# Designing a nanobody against an RloB domain protein

The target, an RloB domain-containing protein from Negativicutes: MVSWVKHLSLMGKTRIVQVVDYEGNQPNDRQTFLNMLDDMHQASRIKQVDCQLGYSNLTFELWILLHKIDYRTPLTTKAQYLEQLNRAFHKNFETLKKYKQEKNFQNILQNITLDDVKKAIARAERIRKYNEENFHKEVYKRKYIYFKDNPDCSLQEAIKDVLTECGLMKKG

The starting binder, a 116-residue nanobody: EVQLVESGGGLVQAGGSLGLSCSASGLIGNILAMGWYRQAPGKQREFVARINLTGSTKYADTVKGRFTISRDNAKNTVYLQMNSLKPEDTAVYYCSSLGFILFQYWGQGTLVTVSS

Predicted structure:
């Protein structure tokens, strides 16, 4: 399981975003994910900070791809994600490991515009709406929502909030 | 490796002016916003000003009208012009940049001391 914790301090407000892959049809992976959600819940109660979940099922690369493609066919393996990354960004990485190297990842990010980010948010929201209509929603502590049975991501919620705070999106 | 380097801090008398700058270097993706924060001894770090990629600015109420943030679009450099300085402006001033995928970077800080 890949996990990043982003501590953001914007205009006097601290935001903690847990960026994590949901890889989990295995019991160990599922329990690790649930333990992380519990840690976030306990932290939000104690420190009065805004804790947000930024998960992706199957992998964070779903969020990256949504910047360039409209999601139409579920991608369920890491090899499928690599193929689509290479196509969308005009690359020929042999492995996801090579793509994730800092220089290569930063090169990918340089090809993303603010308009791309706004489109990615809309595409992710459309996927979430589809999942809510067609798949069983998992809810942890009445707060953290995820879908185990179809691709989904939630990082767009934190990014939308940040863009709004920075004056790059309208409220609402 | 991304680095933010502040410069321009120092000692200034109350009522005076001081200009700060911050240069970003290294492998940086597109930047959503750059800004300034400050921390006085024993206090929480507080927001001062930010400028986003469209040039729109925002200021803390405590500095509005006295401080001006600006950006050199070509050089990933942000400036803070501080006028009518007061002793309560004494703090370590930190530059920050925010990227598209929630990468937030911080400088080491530069000390500004305003004497009465």
């Amino acid at each position: 399981m890949v996990s990043w914790v982003k501590h953001l301090s914007l205009m006097g407000k601290t935001r903690i975003v847990q960026v994590v892959d949901y890889e989990g049809n295995q019991p160990n992976d599922r329990q690790t994910f649930l333990n992380m959600l519990d840690d976030m819940h306990q932290a939000s109660r104690i420190k009065q900070v805004d804790c947000q979940l930024g998960y992706s099922n199957l992998t964070f690369e779903l969020w990256i791809l949504l910047h360039k493609i409209d999601y139409r066919t579920p991608l369920t393996t890491k090899a499928q994600y690599l193929e689509q990354l290479n196509r969308a960004f005009h690359k020929n990485f042999e492995t996801l490991k090579k793509y994730k190297q800092e220089k290569n990842f930063q090169n990918i990010l340089q090809n993303i515009t603010l308009d791309d980010v706004k489109k990615a948010i809309a595409r992710a929201e459309r996927i979430r709406k589809y999942n809510e209509e067609n798949f069983h929603k998992e809810v942890y502590k009445r707060k953290y929502i995820y879908f185990k049975d179809n691709p989904d991501c939630s990082l767009q919620e934190a990014i939308k909030d940040v863009l709004t705070e920075c004056g790059l999106m309208k409220k609402g | 490796e991304v680095q933010l380097v502040e410069s321009g801090g120092g000692l200034v008398q109350a009522g005076g002016s001081l200009g700060l700058s911050c240069s970003a270097s290294g492998l940086i993706g597109n930047i959503l916003a750059m800004g300034w924060y400050r921390q006085a001894p024993g206090k929480q770090r507080e927001f001062v000003a930010r400028i986003n990629l469209t040039g729109s600015t925002k200021y803390a109420d405590t500095v509005k009208g006295r401080f001006t943030i600006s950006r050199d679009n070509a050089k990933n450099t942000v400036y803070l012009q501080m006028n009518s300085l007061k002793p309560e402006d004494t703090a370590v001033y930190y530059c920050s940049s925010l990227g598209f995928i929630l990468f937030q970077y911080w400088g080491q800080g530069t000390l500004v001391t305003v004497s009465s």

The site combines a strand edge, several helices and the chain's tail. In the starting model, the binder's CDR3 loop lies among hydrophobic target residues, including L8, F60, F105, L109 and V162. CDR1 meets the target helix carrying Q106, CDR2 reaches target C166 and L168, and the framework runs beside target S9 and M11.

Every structure and binding effect here is a prediction model's presumably reasonable guess, not a measurement. Residues are numbered sequentially along each chain, without an antibody numbering scheme. Each design makes swaps in the best binder so far, called the reference.

## The binding loops and the strand edge

With N30S/N52K/T54S/F100W, predicted affinity falls far below that of the starting reference. The model cannot place this binder reliably, so only the old contacts offer clues. Binder N30 and N52 hydrogen-bond to the backbone of target I112 and C166 respectively, T54 grazes target L168, and F100 nestles against target I112, T113, L114 and V117. Bulkier side chains at 52 and 100 may fit poorly, but no swap can be blamed individually.

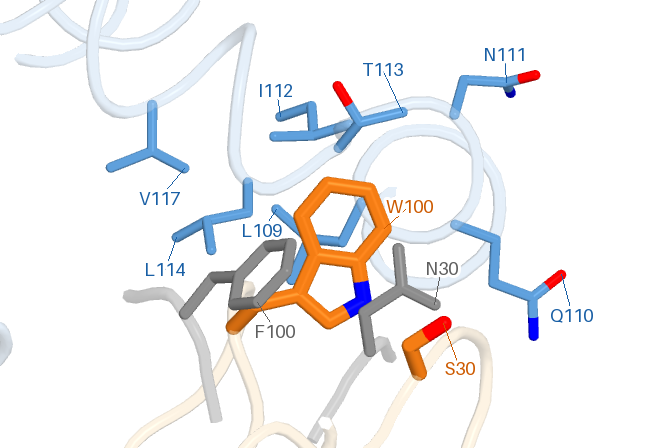
F100W and N30S laid onto the reference pose near target I112, L114 and V117, with old side chains gray, new ones orange and target residues blue. Each close-up shows one of several predicted models, with close polar atoms joined by dashes; the description keeps to bonds found in a majority of the models.

Next is Q104L, which the model rates as probably a much worse binder. In the reference, binder Q104 rests against target L8 and hydrogen-bonds to the backbone of target S9. Leucine could offer a greasy surface to L8, but its side chain cannot hydrogen-bond. The variant has no dependable pose, so it is only an inference that this strand edge needs a polar partner.

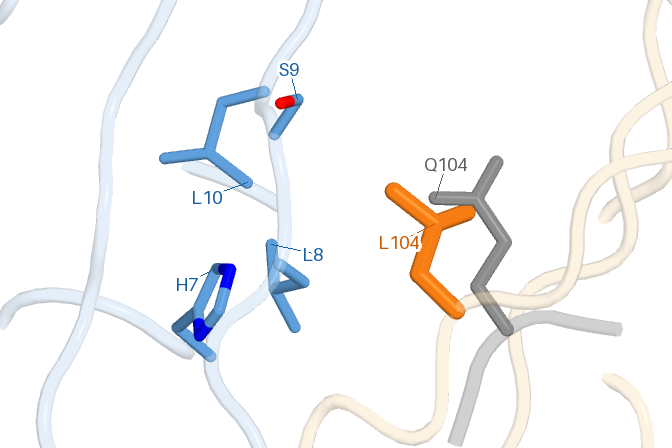
Q104L beside target H7, L8, S9 and L10.

## CDR1 and the helix carrying Q106

Introducing I28Y is expected to lower binding. Binder I28 only skims target Q106 and Q110, whereas the tyrosine settles against Q106. Elsewhere, binder Y37 gains contact with target S9 but loses its hydrogen bond to the backbone of target M11. The larger ring may nudge the whole nanobody, buying local contact at the cost of a distant bond.

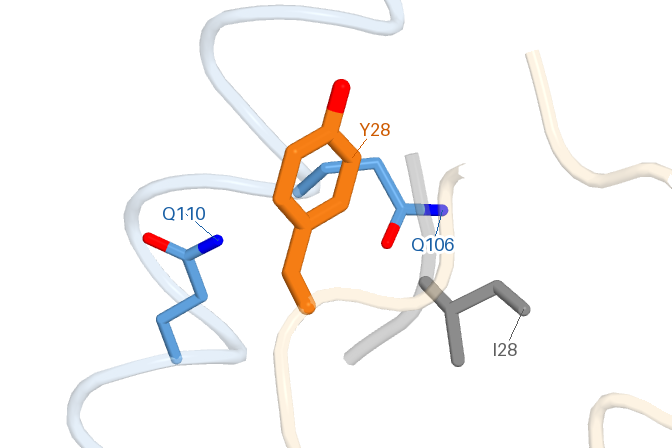
I28Y next to target Q106 and Q110.

For L27T, computed affinity drops relative to the reference. Binder L27 leans on target K103 and Q106, whose long side chains offer carbon surface beneath their polar tips. Threonine is shorter and more polar, and plausibly covers that surface less well, though the variant's pose is too uncertain to check.

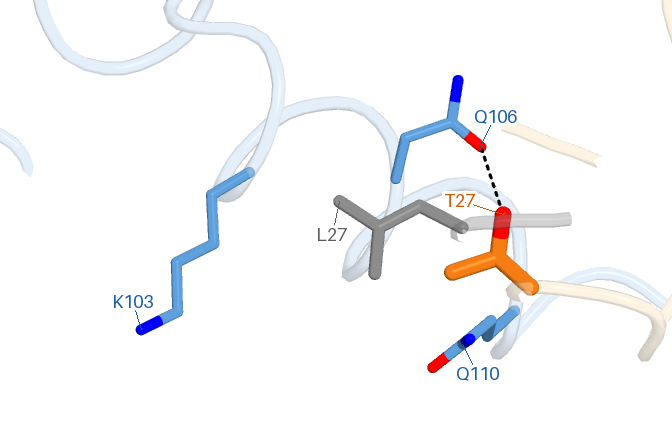
L27T with target K103, Q106 and Q110.

The combination I28T/G29S/L53I/I101L is probably a worse binder, going by the prediction. In the reference, binder I28 lies at the fringe of the site and the backbone of G29 hydrogen-bonds to target Q106. Binder L53 touches target L168, and I101 sits against target F60 and L109. The swaps are chemically modest, yet no clear pose emerges, and this design cannot tell us which matters.

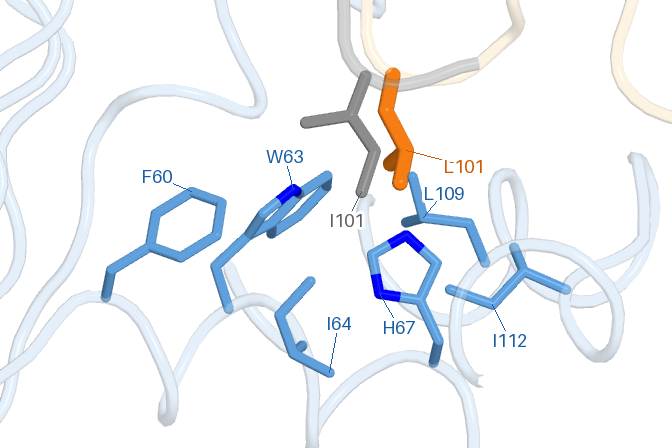
I101L among target F60, W63, H67 and L109.

## CDR2 and the neighboring CDR1

Making L32N/R50G/N52F/T54R should sharply lower binding, according to the model. In the reference, binder L32 covers target L163 and L168, R50 and N52 both hydrogen-bond to the backbone of target C166, and T54 is just within reach of L168. The swaps remove both bonding side chains and put polar or charged groups beside a greasy patch. Any of that could hurt, and there is no reliable pose to narrow it down.

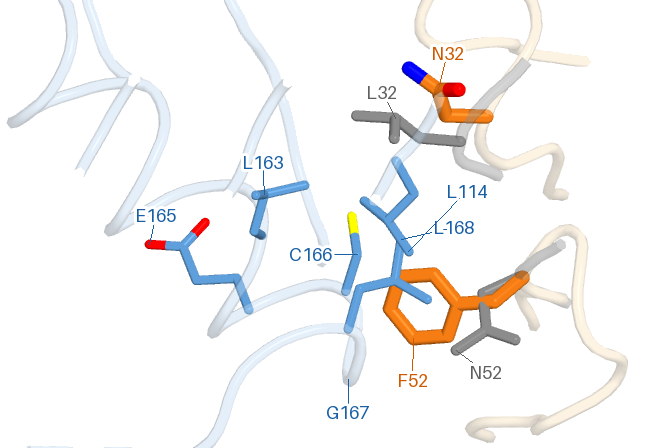
N52F and L32N laid onto the reference pose near target L163, C166 and L168.

With G29K, predicted affinity is greatly diminished. Binder G29 comes close enough to bond to target Q106 through its backbone. A long, charged lysine may crowd that approach or alter the loop's shape, but the model finds no convincing placement to confirm either idea.

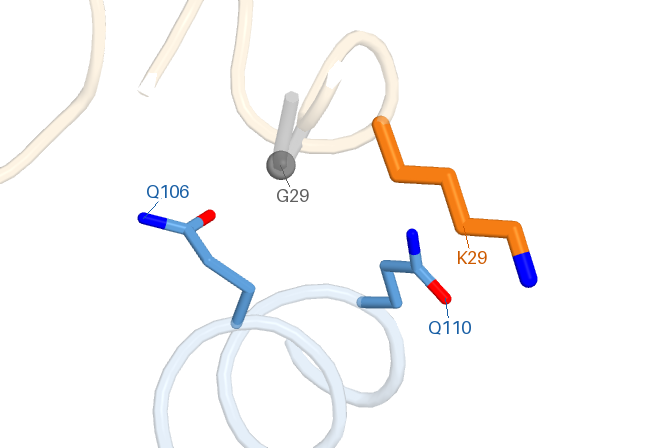
G29K laid onto the reference pose beside target Q106 and Q110.

K58I comes out of the prediction as a likely worse binder. Binder K58 lies against target M11, which the shorter, branched isoleucine hardly reaches. Binder Y37 also loses its hydrogen bond to M11, and binder R50 loses both its bond and its packing with target C166. Reach seems to count for more than greasiness here. The starting sequence remains the reference.

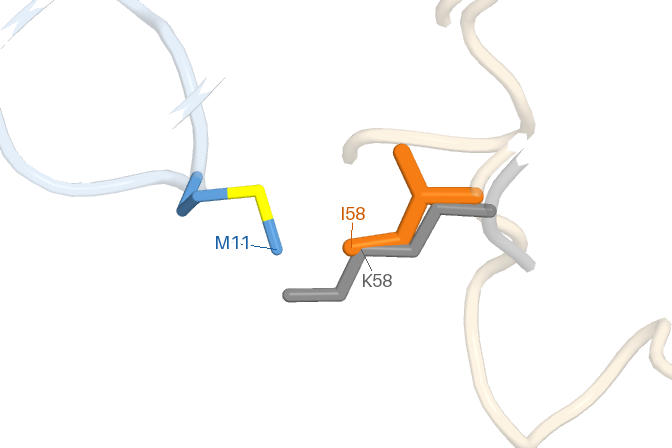
K58I beside target M11.

## CDR3 and the flanking loops

Introducing F103S is predicted to raise binding. Binder F103 lies against target F105 and L109, while the serine instead hydrogen-bonds to target K6. Its neighbors adjust: binder I101 trades target F60 for F105, and binder L102 gains contact with K6. A small polar residue may suit the nearby lysine while leaving the loop room to settle. This design becomes the reference.

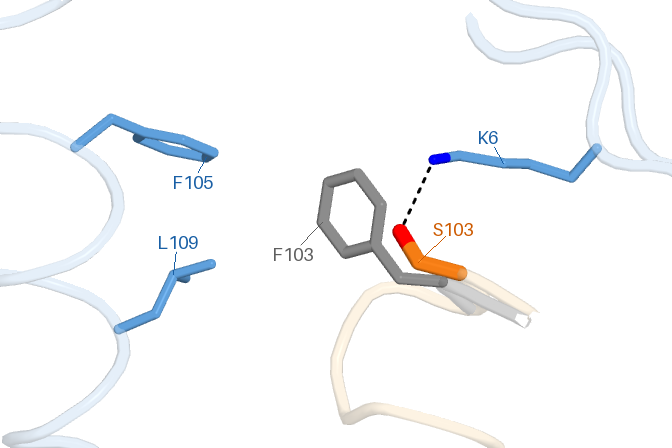
F103S with target K6, F105 and L109.

For N30T, modelled affinity falls below the new reference. Binder N30 now only brushes target L109 and Q110, and threonine adds a hydrogen bond to the backbone of target I112. Contact with target Q106 passes from binder L27 to I28, and binder E1 is no longer close to the like-charged target E102. Much of that sounds helpful, so the contacts do not explain the decline.

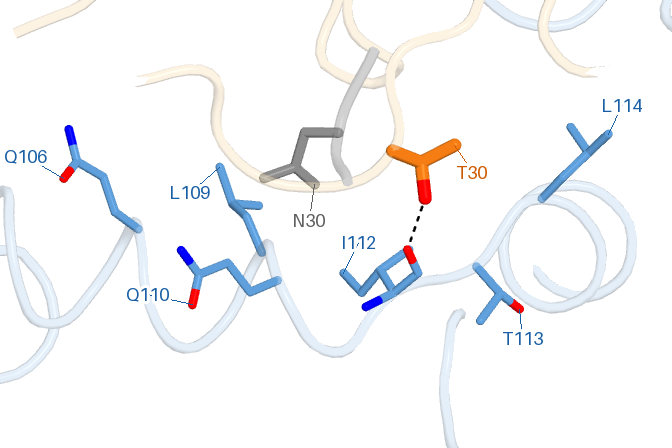
N30T near target L109, Q110 and I112.

L53I is predicted to be a roughly neutral change. In this reference, binder L53 touches target L114, and isoleucine touches target L168 instead. Exchanging one hydrophobic contact for another apparently costs little, and the reference keeps its leucine.

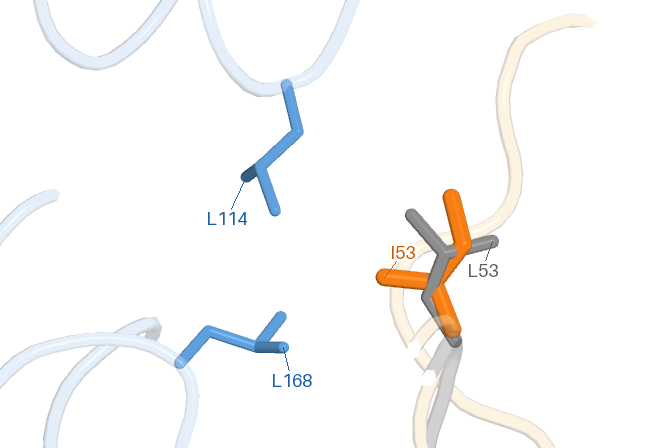
L53I with target L114 and L168.

Introducing I101L is expected to strengthen binding. Leucine keeps the isoleucine's contacts with target F105 and L109 and recovers the one with target F60. It branches farther from the backbone, which may fit this aromatic pocket better. The same swap appeared in an earlier, lower-ranked combination on the starting sequence, a reminder that a group's result says little about each member. The reference now carries I101L/F103S.

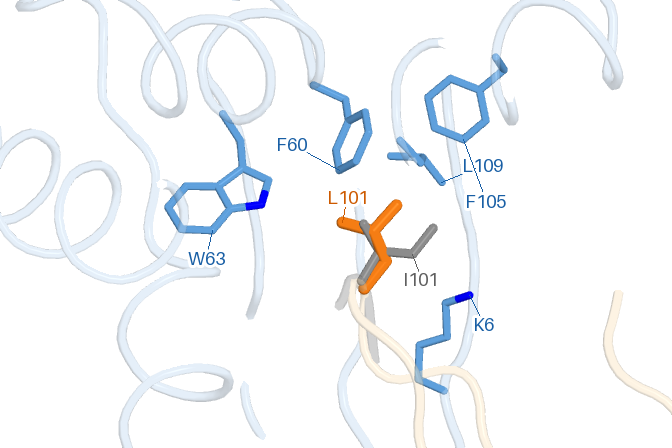
I101L among target F60, F105 and L109.

## Around target C166 and L168

With G29S/A33V/T54L/L98V, predicted affinity improves over the reference. Binder V33 and L54 make firm contact with target C166 and L168 respectively, which alanine and threonine only grazed. Binder position 98 shifts from target L10 to L8. G29 had no steady contact by this stage, and S29 lightly touches target Q110. Binder L27 also gains Q110, while Y37 loses its bond to target S9.

Fuller hydrophobic cover of the target's tail is a plausible explanation, though no swap is isolated. All four carry forward into the reference.

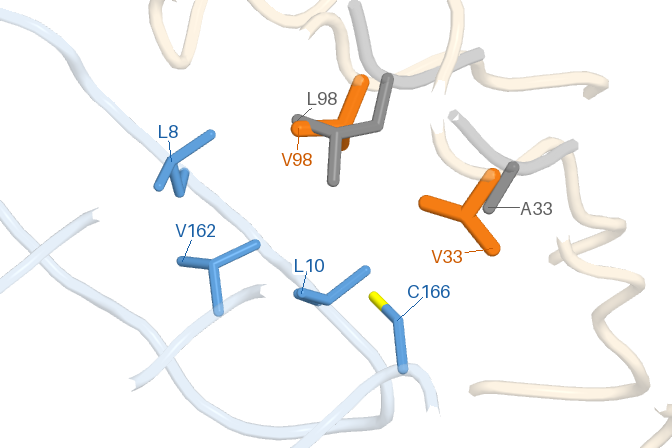
L98V and A33V with target L8, L10, V162 and C166.

The model marks L27M/L32Y/V33M/R50Y as probably a far worse binder. Binder position 27 moves from target L109 and Q110 to Q106. Y32 adds target L114 to the leucine's contacts, and M33 stays on target C166. Binder Y50 touches target L10, giving up the arginine's contacts with M11 and C166, including its backbone hydrogen bond. Binder N30 and V98 also lose packing, and S103 loses its bond to target K6. The added bulk may be shifting the interface out of register.

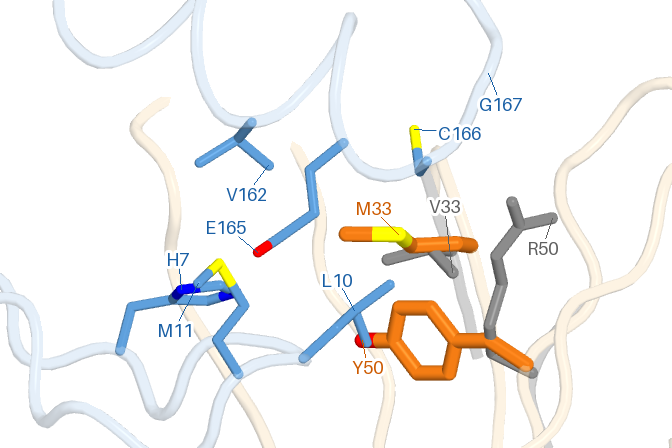
R50Y and V33M near target L10, M11 and C166.

Introducing N30W/R50Y/L53A/L101W is predicted to weaken binding greatly. Binder W30 keeps the asparagine's contacts with target L109 and adds I112 and T113. Y50 retains target M11 and C166 and adds a backbone bond to E165. W101 spreads to target K6, W63 and L155 but leaves L109.

Meanwhile, binder A53 loses target L114 and scarcely reaches L168. Binder K58 gains target M11, L27 loses target Q110, and L102 loses target A158. So many new contacts make the large drop hard to explain, although oversized rings and thinner cover of L168 are candidates.

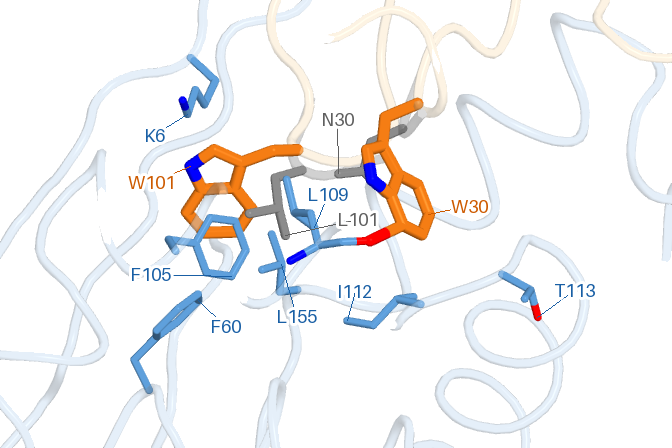
L101W and N30W among target F60, F105, L109 and I112.

## The assembled interface

The best design carries G29S/A33V/T54L/L98V/I101L/F103S. It is predicted to bind far better than the start, and the model is confident in its interface.

Its sequence: EVQLVESGGGLVQAGGSLGLSCSASGLISNILVMGWYRQAPGKQREFVARINLLGSTKYADTVKGRFTISRDNAKNTVYLQMNSLKPEDTAVYYCSSVGFLLSQYWGQGTLVTVSS

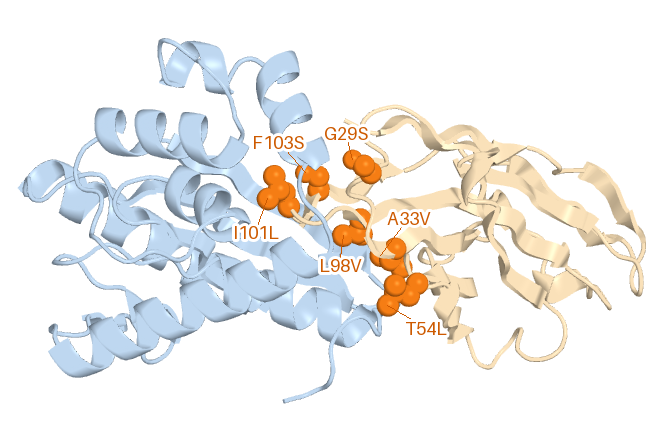
The whole final complex, with the target pale blue, the binder pale orange and side chains that differ from the start as orange spheres.

## What this target wants

The predictions favor a hydrophobic CDR3 core with a polar edge. Binder F100 meets target H67, L109, I112 and V117, L101 fits against target F60, F105 and L109, and L102 reaches target L8, I159 and V162. Beside them, the model prefers serine at 103 facing target K6 and glutamine at 104 along the S9 backbone. Leucine at 101 and serine at 103 are the best-supported gains, since each was tested alone.

Around target L163, C166 and L168, the favored binder has aliphatic side chains at 32, 33, 53 and 54, with leucine or isoleucine serving at 53. R50 and N52 bond to the C166 backbone, while Y37 and F47 hold target M11. Single swaps also support keeping binder L27, I28, N30 and K58, and position 29 appears best kept small.

The predictions disfavor lysine at 29, leucine at 104, and shorter branched residues at 27 and 58. Every design that introduces a large aromatic fares worse, including both with R50Y, though most carry other swaps too. On this target, extra contacts alone are a poor guide, and the model favors modestly sized side chains that fit around the existing anchors.